# Shaping a nanobody against the toxin RelE

The surface this nanobody covers is mostly helical, bordered by a strand and the start of the chain, and it mixes lysines with hydrophobic and acidic side chains. It belongs to RelE, an addiction module toxin from Campylobacterota. All structures and binding outcomes here are computed, and none is measured.

Target sequence: MTFKTTELFDKQAKKLSKKYKNLKNDLKLLIGDFESLHQSSTSIQKNLYKIRLANSNKNKGKSAGYRIYYYVKVEETTYLLTIYDKSDVEIIDEDLLIELIENL

Starting nanobody: QVQLVESGGGLVRPGGSLRLSCAASGSTSDIVATGWYRQAPGKQRELVARIFSNGRIDYADSVKGRFTISRDNAKNAVYLQMNSLKPEDTAVYYCNALVLDYKLKDYWGQGTQVTVSS

Structure prediction before any mutation:
């Protein structure tokens, strides 16, 4: 499984890393355990998924942590599209997700 | 920030063995996966084997049972033992490191030629 990120994901992750110093380790868990985590992820539509990832900077579970949308291409590439923490406004524009996918 | 140096390629007869080595240097603490890709002339680069920092290992179906990836954390080195080599294994083999800080970045070695021929 090859992993890539969008420019939006990179920008959001950089901003989050300033607020949450342990973000890098949380994302390492995502990458290392991806196959297991993917099996339990929420399917949004064909090849588009949402996963909850615990924010280890908070002493709380996955429901209070990060949200990551990702797209799985048939050719074994997973694109991380967006990331946010639930404490932010939890509105994801589905048209934005479609646009991100179309620009892959 | 990560440099990768491969070694161990060469010419071998069908059925033979080779051991590739990849030494990583630089900012290696952020590496989340290290492995081997290969590219034959006129073909796309493909994953051969990869070991994740948590110990999980992926193999391409075409090499399962013949190739073994291993890691020496003390030396920051990853190895590919290639047994029962076939002419179809002929390719340039590249070491790859997937590095995660706030973004994912691939680092590549220079490549080492493996030729399996009578």

Residues are numbered sequentially along each chain, without an antibody numbering scheme. Each candidate makes changes to the template, the best binder so far.

## The three binding loops

Ser29Gly+Val32Leu alters CDR1, the first binding loop. The starting design has no reliable placement on RelE, so the old contacts are unknown. Swapping in this pair is predicted to leave a weaker binder. Its placement is also uncertain, and no contacts explain the loss.

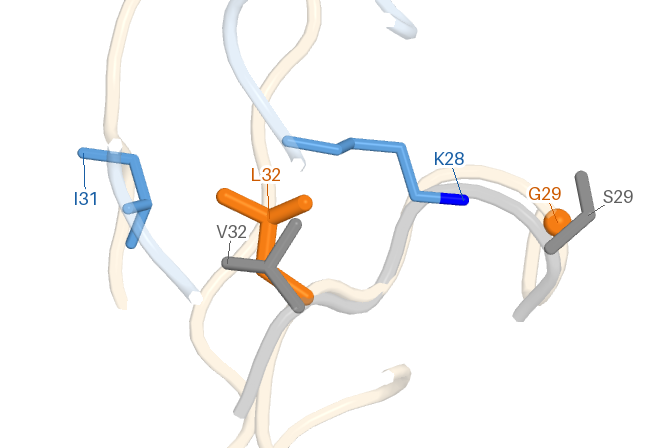
Ser29Gly+Val32Leu is shown with old side chains in gray, new ones in orange, and target Lys28 and Ile31 in blue. In every panel, a dashed line is a polar contact in that particular model; some don't hold up in repeat predictions, and the text doesn't count them.

Ser29Asn+Asn54Leu spans CDR1 and CDR2, again with no known contacts. The prediction is a regression from the template. The binder still lacks a dependable pose, leaving the cause open.

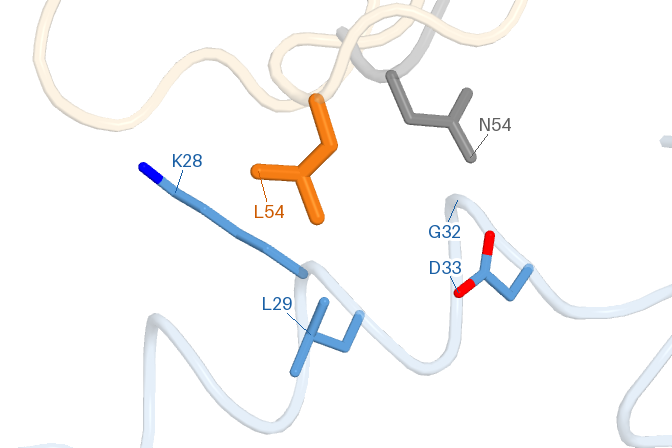
Asn54Leu appears with target Lys28, Leu29, Gly32 and Asp33.

Asp101Glu lengthens a CDR3 acid whose partners are undefined. Predicted binding remains comparable, and the template stays. The glutamate only grazes target Lys24, perhaps too lightly to matter.

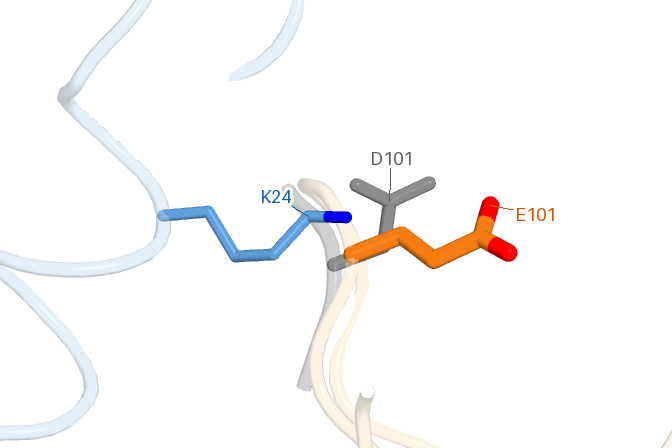
Asp101Glu appears with target Lys24.

Lys103Pro replaces another CDR3 residue without assignable contacts. Predicted affinity comes out far ahead, and this becomes the template. The binder now has a defined pose, with the proline brushing target Thr5 and Asp10. Such light contact suggests an indirect benefit: proline may stiffen the loop, or losing a positive charge may help near a lysine-rich surface.

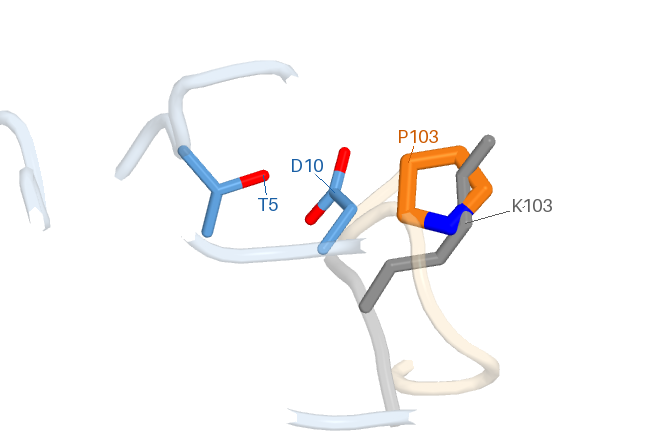
Lys103Pro appears with target Thr5 and Asp10.

## CDR1 and CDR2 along the helix

Ser29Asn changes a residue that makes a backbone hydrogen bond to target Lys28. The swap is expected to leave an equally good binder and is not kept. The bond survives, plausibly because it needs no particular side chain, although binder Asp30 stops packing against target Lys24.

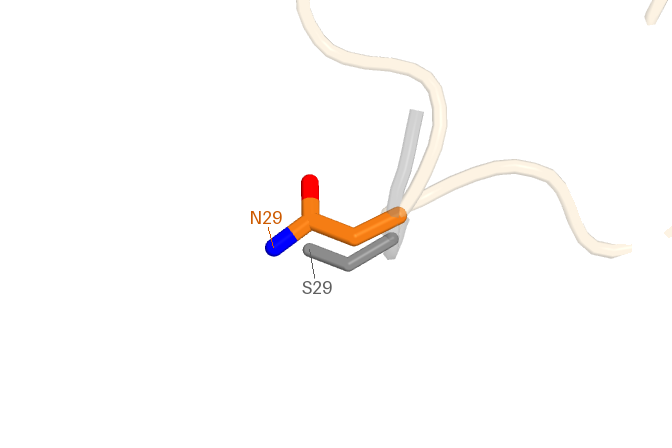
Ser29Asn is shown with no target residue near enough to draw.

Arg56Asn replaces a CDR2 arginine that hydrogen-bonds to the backbone of target Gly32 and forms a salt bridge with target Glu35. The prediction is an improvement, and the change is carried forward. Asparagine keeps the backbone bond and trades the bridge for a hydrogen bond to target Asp33. Binder Leu98 gains packing against target Phe3, while binder Asp30 loses its packing against target Lys24. A shorter polar group may fit this helix end better.

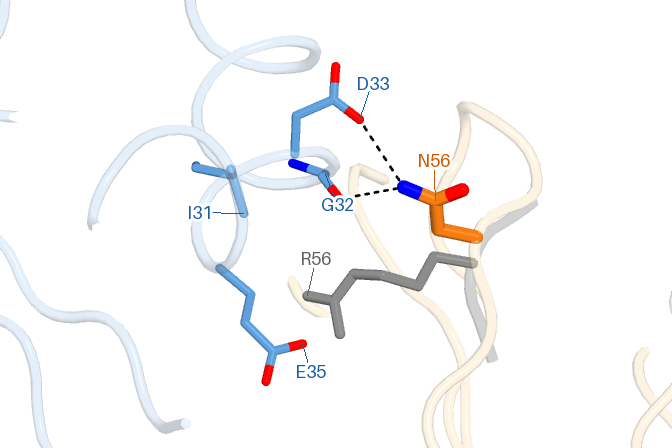
Arg56Asn appears with target Ile31, Gly32, Asp33 and Glu35.

Val32Arg+Asn56Val changes that asparagine, bonded to target Gly32 and Asp33, and a CDR1 valine resting against target Lys28 and Ile31. Predicted binding deteriorates sharply. No reliable pose remains. Arginine may repel the lysine, and valine's side chain cannot hydrogen-bond, but the two effects cannot be separated.

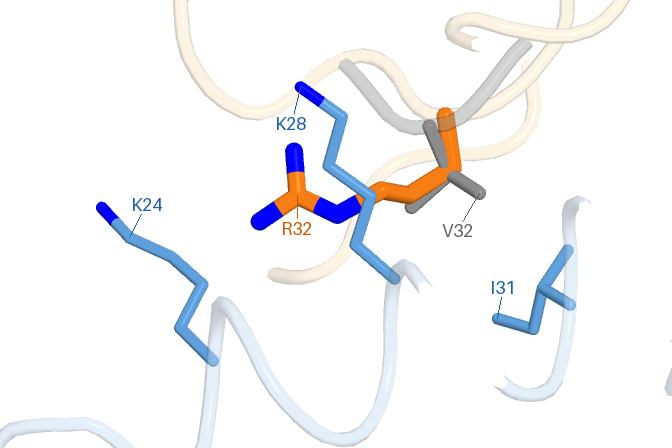
Val32Arg appears with target Lys24, Lys28 and Ile31.

Ile31Thr changes the binder's own Ile31, which only skims target Lys28. Computed affinity comes out even, so the template stands. Threonine skims the same lysine, suggesting a peripheral position. Binder Asp30 regains packing against target Lys24, while binder Tyr102 loses it against target Leu23.

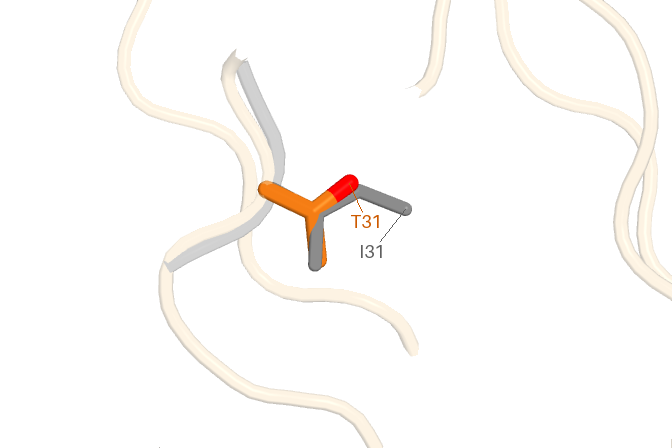
Ile31Thr is shown with no target residue near enough to draw.

## CDR3 and CDR2 across strand and helices

Leu104Glu replaces a CDR3 leucine nestled against target Phe3, Thr5 and Ile31. This swap is predicted to leave a far weaker binder. The pose becomes uncertain, probably because a largely hydrophobic patch cannot compensate a charged group for losing its surrounding water.

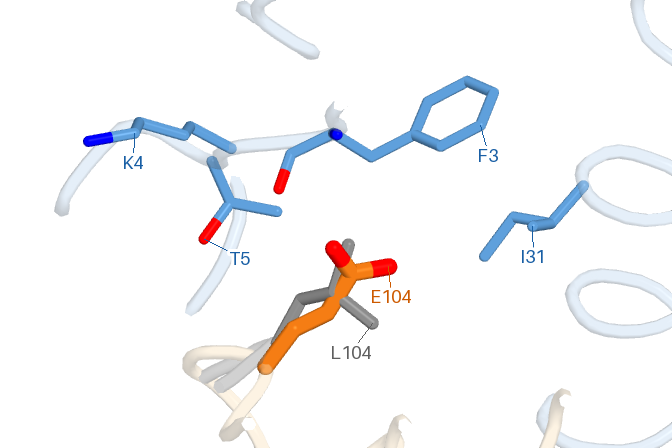
Leu104Glu appears with target Phe3, Lys4, Thr5 and Ile31.

In Asn54Tyr+Tyr102Arg, the old asparagine lies against target Gly32 and hydrogen-bonds to target Asp33, while the old tyrosine spans target Ala13, Lys14, Ser17, Leu23 and Lys24. The modelled result is a large regression. The binder has no dependable placement. A ring at position 54 may crowd the helix end, and arginine at 102 would put positive charge between lysines; either could be responsible.

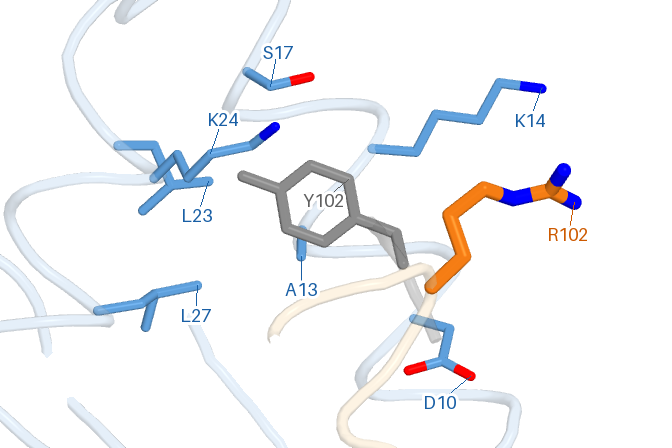
Tyr102Arg appears with target Asp10, Ala13, Lys14, Ser17, Leu23, Lys24 and Leu27.

Ser53Tyr+Leu100Val replaces a CDR2 serine that hardly reaches target Lys28 and a CDR3 leucine lying against target Lys24 and Leu27. Predicted binding improves, and both changes enter the template. The tyrosine covers target Lys28 and Leu29, and the valine adds target Lys28 to the leucine's partners. Binder Tyr102 gains packing against target Asp10, though binder Asn56 loses its bond to target Asp33 and binder Leu98 its packing against target Phe3. Fuller packing around the lysine may explain the gain, but neither change can be credited alone.

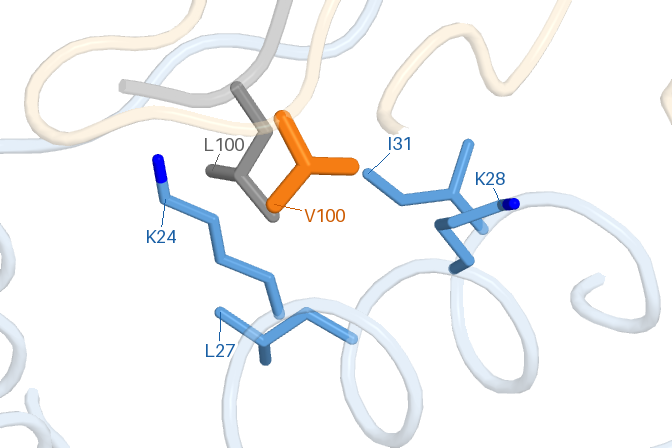
Leu100Val appears with target Lys24, Lys28, Leu27 and Ile31.

## Around target Lys24 and Lys28

Val100Ile enlarges the valine that sits against target Lys24, Leu27 and Lys28. Predicted affinity comes out behind the template. Isoleucine keeps the latter two partners but loses Lys24, and binder Tyr102 no longer packs against target Asp10. That contact is also missing with leucine at 100, so the smaller valine may let the loop seat more closely.

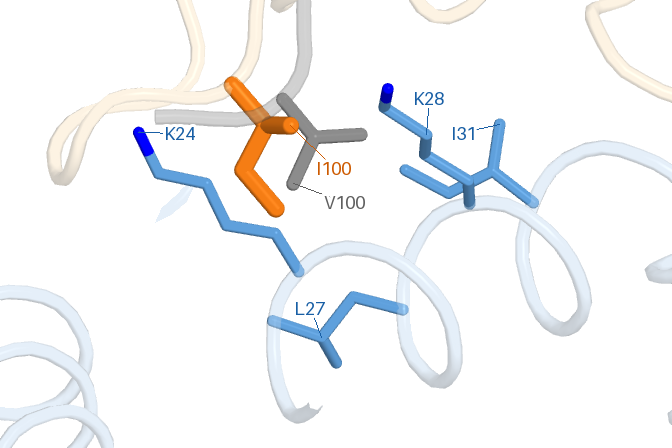
Val100Ile appears with target Lys24, Leu27, Lys28 and Ile31.

Ile31Tyr+Leu98Ser changes two binder residues that merely brush target Lys28 and Ile31, respectively. Swapping them in is expected to leave a much weaker binder. The tyrosine still only brushes the lysine, and the serine has no consistent partner. Binder Asp30 loses a salt bridge to target Lys24, and binder Val100 and Tyr102 lose packing against target Lys28 and Asp10, respectively. These scattered losses suggest that one or both changes disturb the shape of the loops.

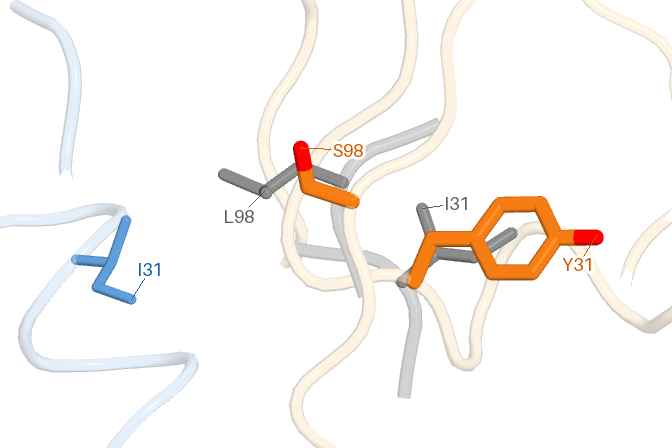
Ile31Tyr+Leu98Ser appears with target Ile31.

Asp30Asn neutralizes the CDR1 acid that pairs with target Lys24. The prediction is essentially no change, and the template is retained. Asparagine rests against the lysine without a salt bridge, so this charge pair seems dispensable.

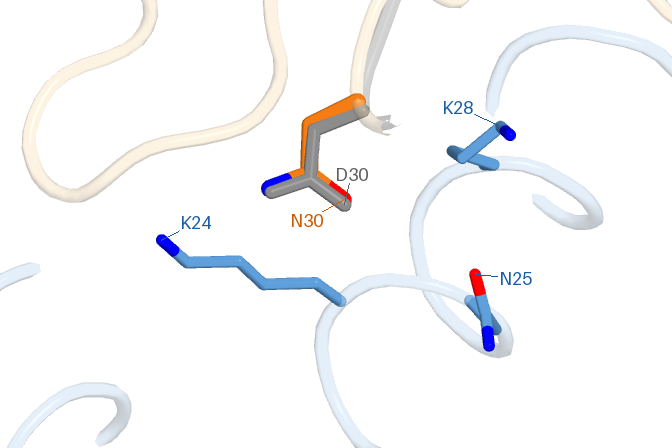
Asp30Asn appears with target Lys24, Asn25 and Lys28.

Asp101Tyr+Pro103Leu replaces the CDR3 acid that also pairs with target Lys24, and the proline now resting against target Asp10. Computed binding deteriorates greatly. Each new residue packs against its predecessor's partner, but the salt bridge is gone, and binder Tyr102, between them, loses packing against target Asp10, Leu23 and Lys24. Lost charge, lost loop rigidity or both may be the cause.

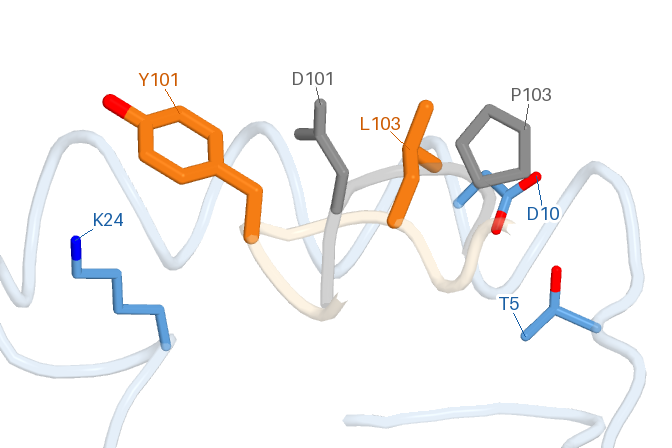
Asp101Tyr+Pro103Leu appears with target Thr5, Asp10 and Lys24.

Ser29Glu places an acid where serine makes its backbone hydrogen bond to target Lys28. Predicted affinity comes out even, and serine stays. The bond persists and no salt bridge appears, which fits a contact made through the main chain.

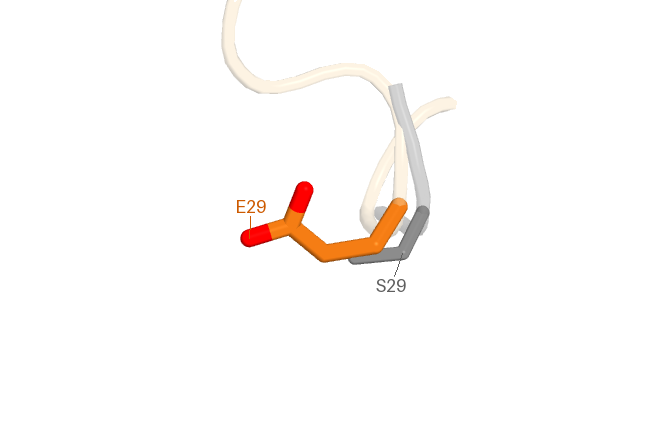
Ser29Glu is shown with no target residue near enough to draw.

## The whole interface

The best design carries Ser53Tyr+Arg56Asn+Leu100Val+Lys103Pro. It has a confidently modelled interface and is predicted to bind far better than the start.

Final nanobody: QVQLVESGGGLVRPGGSLRLSCAASGSTSDIVATGWYRQAPGKQRELVARIFYNGNIDYADSVKGRFTISRDNAKNAVYLQMNSLKPEDTAVYYCNALVVDYPLKDYWGQGTQVTVSS

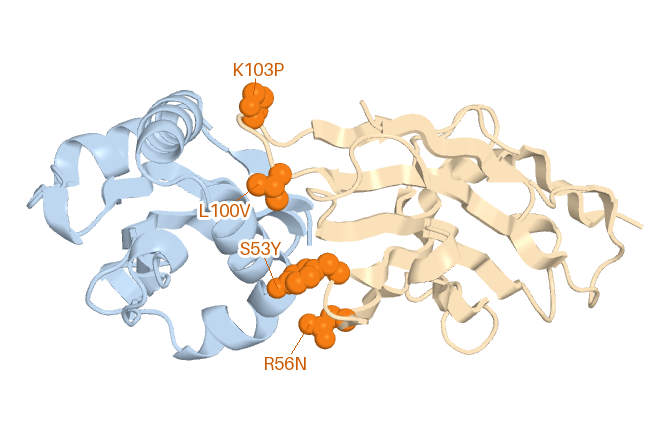
The final complex shows the target in pale blue, the binder in pale orange, and side chains that differ from the start as orange spheres.

The predictions favor a CDR3 with a compact valine at 100, an acid at 101 facing target Lys24, tyrosine at 102 spread across the helical surface, proline at 103, and leucine at 104 on the patch formed by target Phe3, Thr5 and Ile31. The proline gives the largest predicted gain from a single change.

In CDR2, they favor aromatic rings at 52 and 53 along the helix, and asparagines at 54 and 56 bonding to the backbone of target Gly32. Binder Arg50 bonds to the backbone of target Met1, though it is never varied, and neither is binder Phe52. In CDR1, Val32 supplies hydrophobic packing, while position 29 tolerates asparagine or glutamate, 30 asparagine, and 31 threonine.

The predictions argue against an acid at binder position 104 and extra bulk at 100. Less certainly, because the changes come in pairs, they also disfavor arginine at 32 or 102, hydrophobic or aromatic replacements for the CDR2 asparagines, tyrosine at 31 with serine at 98, and giving up the CDR3 acid and proline together.